# A minibinder for an archaeal RelE/ParE family toxin

The target is a type II toxin-antitoxin system RelE/ParE family toxin from Archaea.

Target sequence: MRYKVFLDRKALKNLEDIESDISDSIMNRIIKLKDGFLPDLDIKKLKGYSNHYRLRIGKYRVLFQLQKDHVIIIYAILPRKKAYK

Starting binder sequence: SKKIRKRLDKLFKEQLFEKYPDLAKKQPKKLYKIAKKGIRYEKKHGVGREEAFKYAEKLVEKLLAQ

Backbone model:
């Protein structure tokens, strides 16, 4: 295990509002973050932030912060139009 | 919704067991109870999962110090 992965309350709310088939698929990709920034994960660093990233999954972006001690905090799960690039 | 929360509870427990593999082998029932206390702590105090995990870690450290 390279990372511990947590969703904050807003990200949980975002995920709960998504249709169950899609939210399951998103959850599967989120769990893979435990293993690191693997090549099959479409991850980009966000400009203007030292430790913010997005993971692209279809029409959705998972926004996360990489914190000290190998902790990932997912703070938003949004469709493309509402997500930060 | 109920399915997502069950998956997140499972993730919480798995991450605690992965952090304490010796305790997971030797006293899995005690570690499982600590994980459940962490999940209940989140709900009871309205804190996030990371804070609940730190609380569970504190309980593990108390157990190991005995």
């Amino acid at each position: 295990m390279r990372y511990k992965v947590f969703l904050d309350r807003k990200a949980l709310k975002n995920l709960e509002d998504i249709e169950s088939d899609i939210s399951d698929s998103i959850m599967n990709r989120i769990i893979k973050l435990k293993d690191g920034f693997l090549p099959d994960l479409d991850i980009k660093k966000l400009k203007g932030y030292s430790n913010h990233y997005r993971l692209r999954i279809g029409k959705y972006r998972v926004l996360f912060q990489l914190q000290k001690d190998h902790v990932i905090i997912i703070y938003a799960i949004l469709p493309r139009k509402k997500a930060y690039k | 919704s109920k399915k997502i929360r069950k998956r997140l509870d499972k993730l919480f427990k798995e991450q605690l067991f992965e952090k304490y593999p010796d305790l997971a082998k030797k006293q899995p029932k005690k570690l499982y109870k600590i994980a459940k206390k962490g999940i209940r702590y989140e709900k009871k105090h309205g804190v996030g999962r990371e804070e609940a995990f730190k609380y569970a870690e504190k309980l593990v450290e108390k157990l190991l110090a005995q």

All structures here are predicted, and every effect on binding is a computed judgement of the modelled interface rather than a measurement.

## Along the binder's first helix

Q: Binder Lys3, early in helix 1, has no steady contact with the target. How would you rate K3R: helps, hurts, or neutral?

A: It is predicted to help. Arg3 rests against target Ser20, hydrogen-bonds to Ser23 and forms a salt bridge with Asp24. Arginine's broad, charged tip may suit that polar patch, at least in this sequence context. K3R is carried forward.

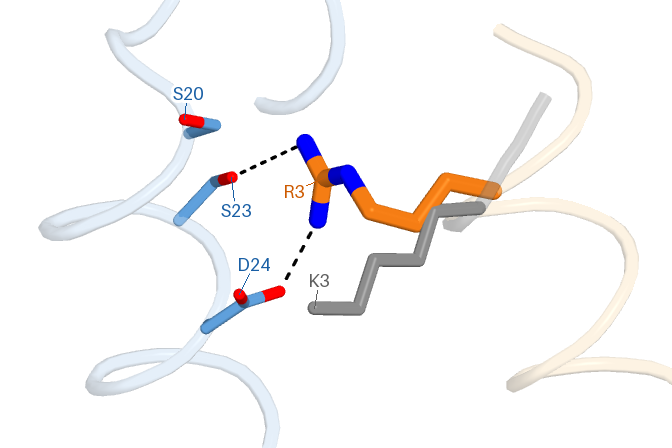
K3R beside target Ser20, Ser23 and Asp24, with the old side chain gray, the new one orange and target residues blue. Throughout, dashed lines are the polar contacts of just the one model drawn; the discussion ignores those that don't recur across predictions.

Q: Farther along the helix, binder Glu18 touches target Met1 and pairs with Lys34. Would E18D hurt the binder's grip?

A: No, predicted binding holds steady. Asp18 leaves target Met1 but forms salt bridges with Arg2 and Lys34, perhaps an even trade. Glu18 stays.

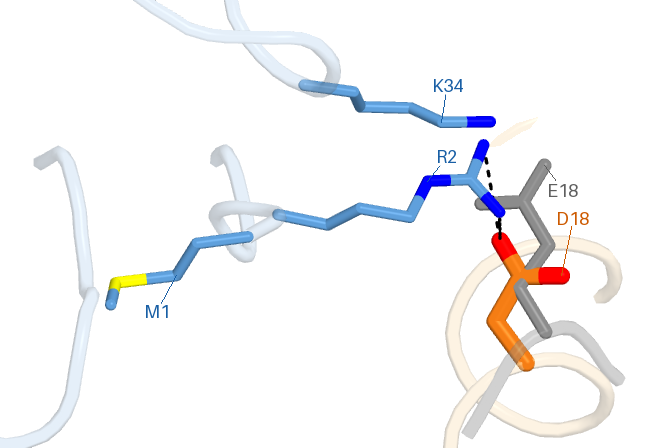
E18D with target Met1, Arg2 and Lys34.

Q: Binder Lys19, also in helix 1, lies close to target Lys4. Would ordering K19E give you a better binder than the best design so far?

A: Yes, a better binder is predicted. Glu19 forms a salt bridge with target Lys4, while binder Glu57 gains one with Lys4 and binder Arg5 with target Glu16. Removing the repulsion between neighboring lysines is the likely benefit. K19E joins K3R.

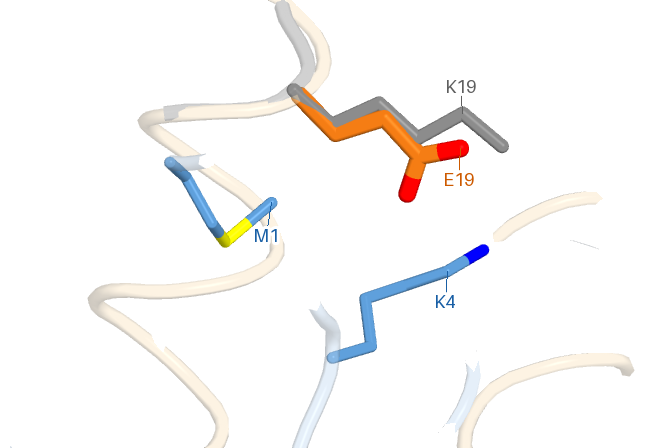
K19E with target Met1 and Lys4.

Q: Binder Ile4, near the start of helix 1, lies against target Leu15 and Glu16. Is I4R harmful or helpful?

A: Very harmful, according to the prediction. Arg4 keeps those neighbors and hydrogen-bonds to target Ser23 and the Ile18 backbone, and binder Leu8 gains packing. Farther along, however, binder Gln15 and Glu18 leave target Met1, and binder Glu14 loses its salt bridge to target Lys34. Fitting a long, charged side chain into a partly hydrophobic site may shift the whole helix. Ile4 stays.

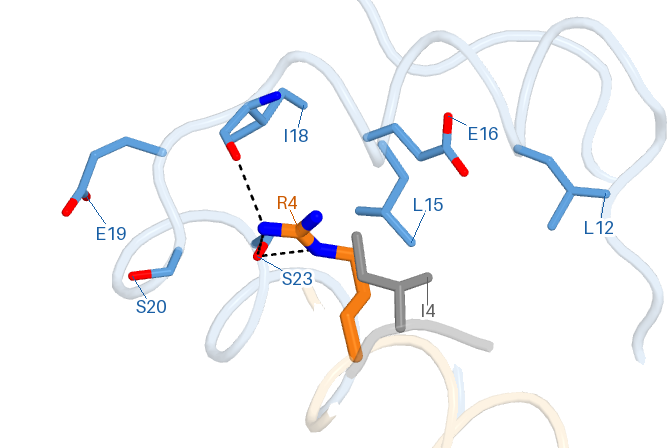
I4R among target Leu15, Glu16, Ile18 and Ser23.

## The target's strand and the residues at either end

Q: Binder Phe53, in helix 4, rests on target strand residues Lys4 and Phe6. How would you summarise the binding consequence of F53Y?

A: Essentially unaltered binding, as modelled. Tyr53 covers the same residues, suggesting that either aromatic ring serves. Links from binder Glu14 to target Lys34 and from binder Gly46 to target Arg9 disappear without evident cost. Phe53 stays.

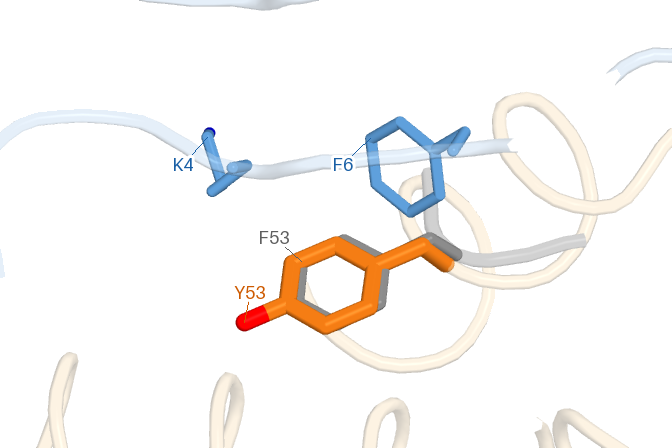
F53Y with target Lys4 and Phe6.

Q: Binder Gln15, in helix 1, touches target Met1, Lys4 and Lys34 and hydrogen-bonds to the Val5 backbone. Does Q15D help, hurt, or make no difference?

A: It hurts predicted binding badly. Asp15 still touches target Lys4 and pairs with Lys34, but the backbone bond is gone. Other contacts rearrange, including the loss of binder Arg7's salt bridge to target Asp24. Aspartate is shorter and lacks glutamine's hydrogen-bond donor, so it probably cannot anchor the helix to the strand. Gln15 stays.

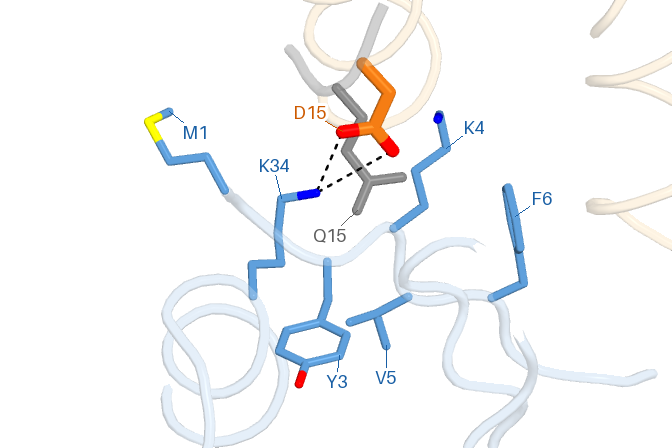
Q15D among target Met1, Lys4, Val5 and Lys34.

Q: Binder Gly48, in the loop before helix 4, makes no consistent target contact. Would G48E weaken the binder's hold?

A: No, it is expected to improve it. Glu48 lies against target Asp8 and Arg9 and hydrogen-bonds to the Arg9 backbone. The gain plausibly comes from reaching a surface that glycine, with no side chain, leaves unused. The best design so far becomes K3R+K19E+G48E.

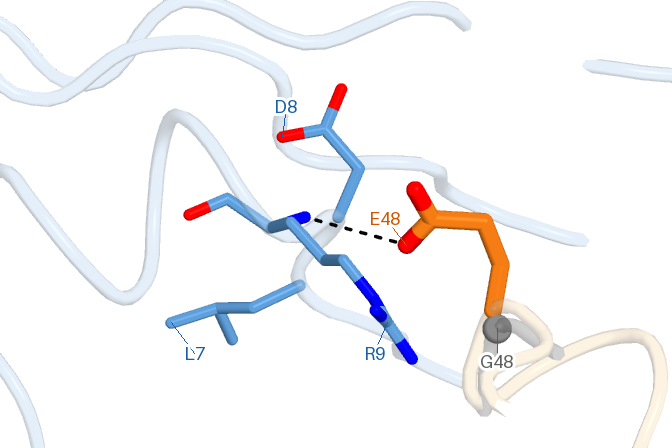
G48E with target Leu7, Asp8 and Arg9.

Q: The ring of binder Phe53 still covers target Lys4 and Phe6. Would ordering F53L give you a better binder than you have now?

A: No, a much worse one is predicted. Leu53 touches the same residues, while binder Leu11 loses contact with target Ile31. The contacts alone hardly explain so large a drop, but a flat aromatic ring may fit against target Phe6 in a way that branched leucine cannot. Phe53 stays.

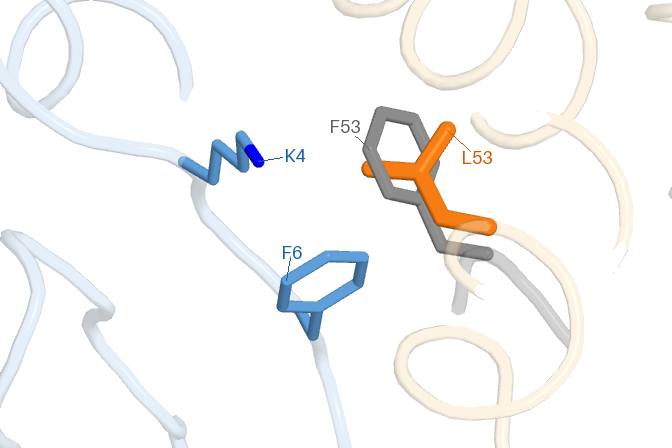
F53L with target Lys4 and Phe6.

Q: In this new background, binder Glu18 still touches target Met1 and pairs with Lys34. Is E18D harmful or helpful now?

A: Neither, by the prediction. Asp18 keeps both contacts this time, so either length of acidic side chain seems adequate. The mutant is set aside.

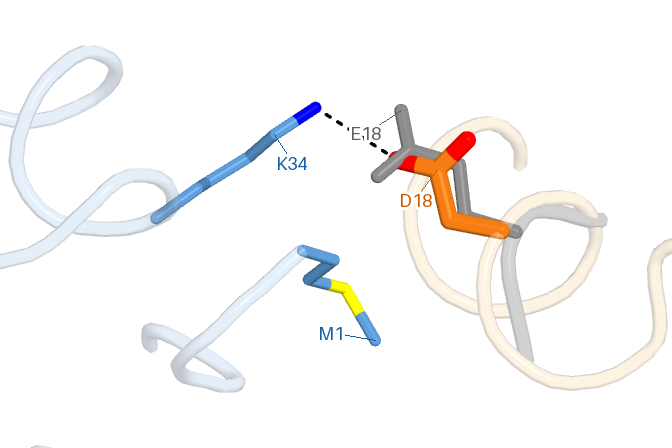
E18D with target Met1 and Lys34.

Q: Binder Gly46, in the loop, hydrogen-bonds to target Arg9 through its backbone. What does G46Y mean for binding, in brief?

A: Predicted binding is about the same. Tyr46 only grazes target Arg9, without the hydrogen bond, and binder Leu11 leaves target Ile31. Neither contact appears essential. Gly46 stays.

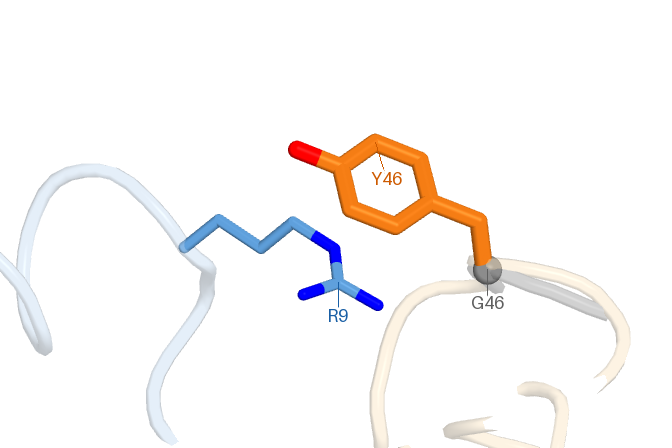
G46Y beside target Arg9.

Q: Return to binder Phe53, lying on target Lys4 and Phe6. How would you rate F53R: helps, hurts, or neutral?

A: It hurts computed binding. Arg53 still touches target Phe6 but brings a positive charge close to Lys4. Binder Glu19 loses its salt bridge to that lysine, and binder Leu11 and Arg49 leave target Ile31 and Phe6, respectively. Repulsion and the missing ring probably both contribute. The change is dropped.

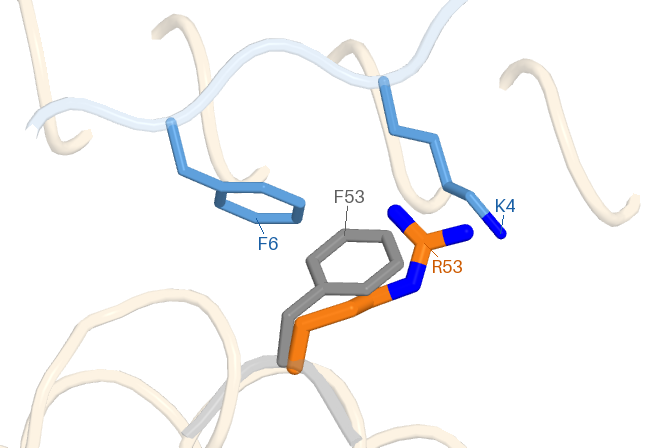
F53R with target Lys4 and Phe6.

## Charged patches and the target's helices

Q: In the best design so far, binder Arg3 forms a salt bridge with target Asp24. Would going back to lysine with R3K hurt the grip?

A: No, binding is expected to hold steady. Lys3 now makes the same salt bridge, which may be why arginine's earlier advantage does not show in this background. Arg3 stays.

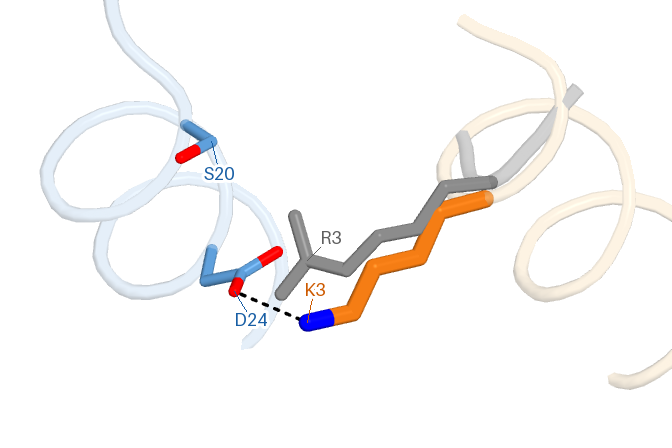
R3K with target Ser20 and Asp24.

Q: Binder Glu57, in helix 4, pairs with target Lys4. Would ordering E57Q get you a better binder?

A: No, an equivalent one is predicted. Uncharged Gln57 merely brushes target Lys4. The salt bridge may be dispensable because binder Glu19 also pairs with that lysine. Glu57 stays.

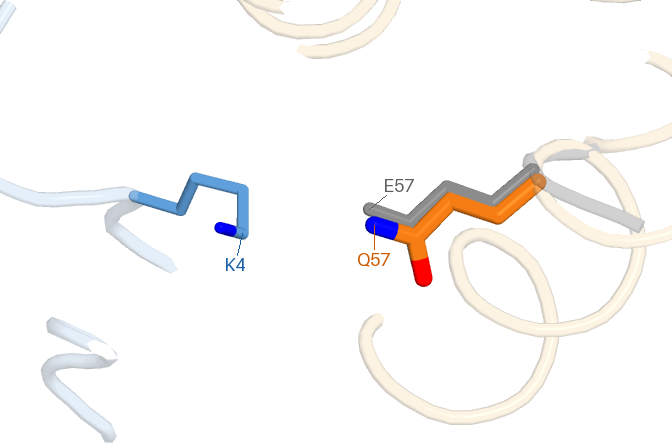
E57Q beside target Lys4.

Q: Binder Glu14, in helix 1, now has only a glancing contact with target Lys34. Is E14K harmful or helpful?

A: Neither, as modelled. Lys14 makes no lasting contact with the target, so its reversed charge can probably stay clear of target Lys34. Glu14 stays.

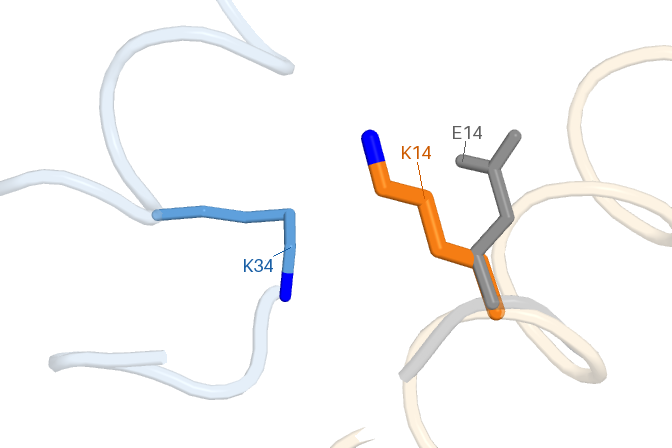
E14K with target Lys34.

Q: Consider binder Arg3 again, paired with target Asp24. How would you summarise the effect of R3Y?

A: Essentially unaltered predicted binding. Tyr3 finds no regular partner on the target, suggesting that this salt bridge adds little to the present design. The mutant is set aside.

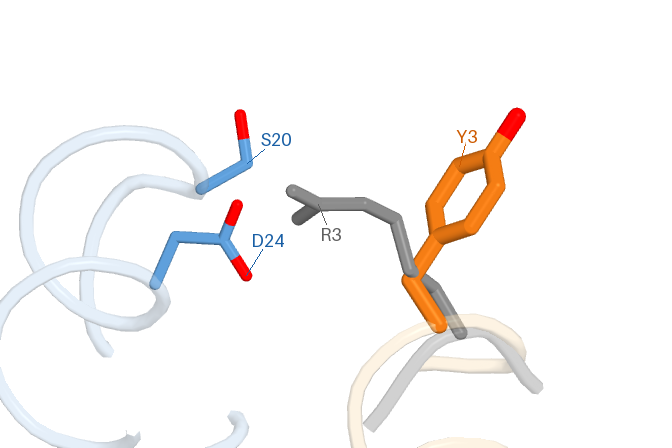
R3Y with target Ser20 and Asp24.

Q: R3G puts glycine in place of that same binder arginine, opposite target Asp24. Does it help, hurt, or make no difference?

A: It is computed to be neutral. Gly3 makes no consistent contact, and binder Ser1 loses its backbone hydrogen bond to target Glu16. Binder Glu48 gains a salt bridge with target Arg9, which might compensate, although position 3 seems broadly tolerant by now. Arg3 stays.

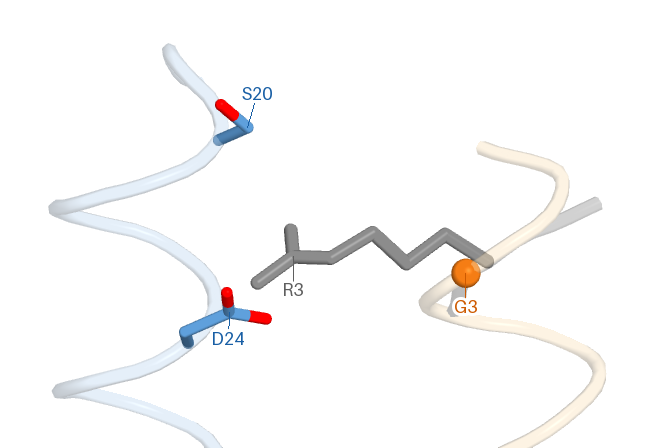
R3G with target Ser20 and Asp24.

Q: Binder Glu19 forms a salt bridge with target Lys4. Would E19L loosen the binder's hold?

A: No, modelled binding holds steady. Leu19 gives up the salt bridge and rests against target Met1. Since glutamate and leucine both serve, avoiding a positive charge here may matter more than forming an ion pair. Glu19 stays.

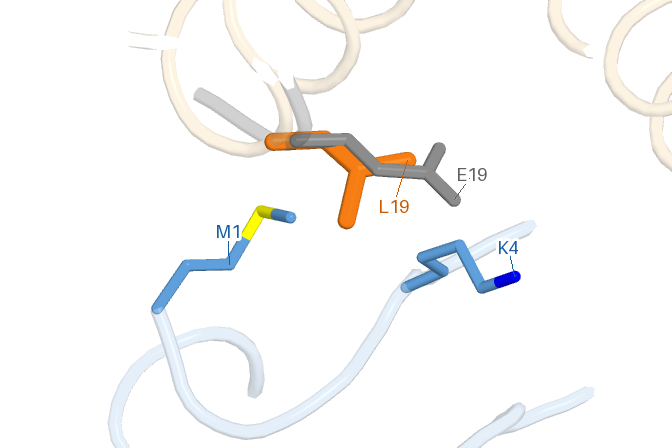
E19L with target Met1 and Lys4.

Q: Binder Arg7, in helix 1, pairs with target Asp24, lies on Met27 and hydrogen-bonds to Asn28. Would ordering R7V give you a better binder?

A: No, the prediction is an equivalent binder. Val7 keeps only the contact with target Met27, which binder Ile4 now touches in place of binder Leu8. Hydrophobic cover of this methionine may be enough without the polar links. Arg7 stays.

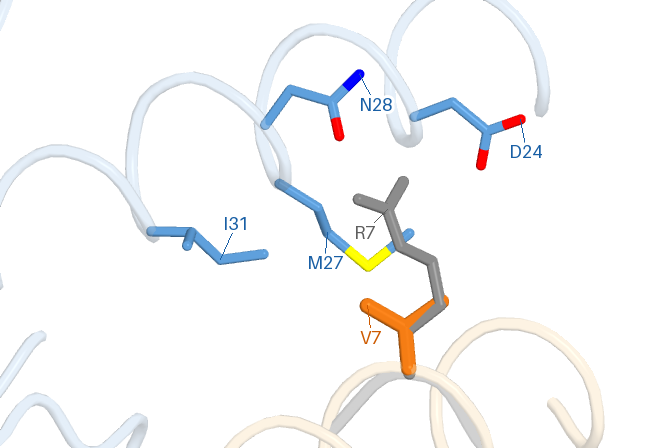
R7V among target Asp24, Met27, Asn28 and Ile31.

Q: Binder Ile4 still lies against target Leu15 and Glu16. Is I4V harmful or helpful?

A: Neither, according to the prediction. Val4 keeps both neighbors and adds target Met27, while binder Gln15 gains packing against target Val5. Unlike arginine, valine is compact and hydrophobic, which probably lets the helix stay seated. Ile4 stays.

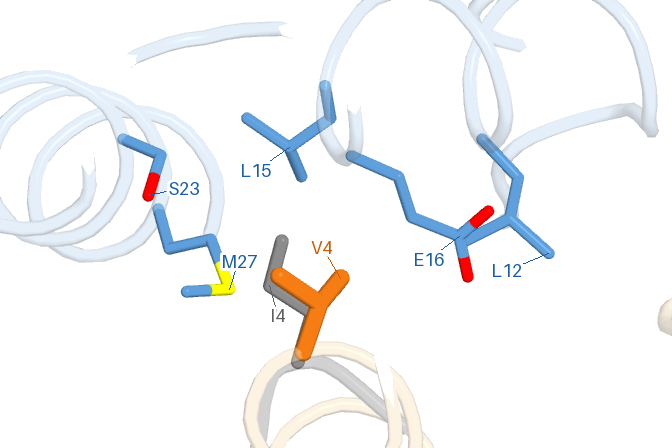
I4V among target Leu15, Glu16 and Met27.

## The whole interface

The best design overall is K3R+K19E+G48E, predicted to bind far better than the starting sequence.

Final binder sequence: SKRIRKRLDKLFKEQLFEEYPDLAKKQPKKLYKIAKKGIRYEKKHGVEREEAFKYAEKLVEKLLAQ

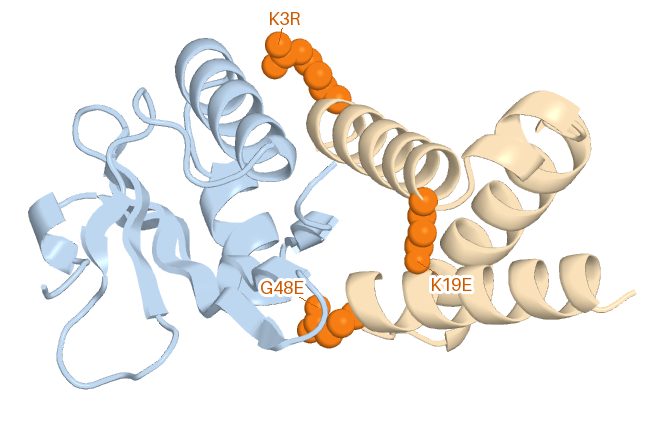
The final complex, with the target pale blue, the binder pale orange and the side chains changed by K3R+K19E+G48E as orange spheres.

The predictions favor a binder anchored at positions 4, 15 and 53. Position 4 suits a compact hydrophobic side chain, isoleucine or valine, against target Leu15. Position 15 suits glutamine, which can hydrogen-bond to the backbone of target Val5. Position 53 suits an aromatic ring, phenylalanine or tyrosine, over target Lys4 and Phe6.

Around these anchors, the predictions favor glutamate over glycine at binder position 48, reaching target Asp8 and Arg9, and glutamate or leucine at position 19, near target Lys4. Arginine at binder position 3 helps in the starting background but is replaceable later. Binder positions 7, 14, 18, 46 and 57 each tolerate the change tried, so a modelled salt bridge or hydrogen bond is not necessarily an important one.

The choices to avoid, by these predictions, are arginine at binder position 4, aspartate at 15, leucine at 53, and a positive charge beside target Lys4, whether from position 19 or 53.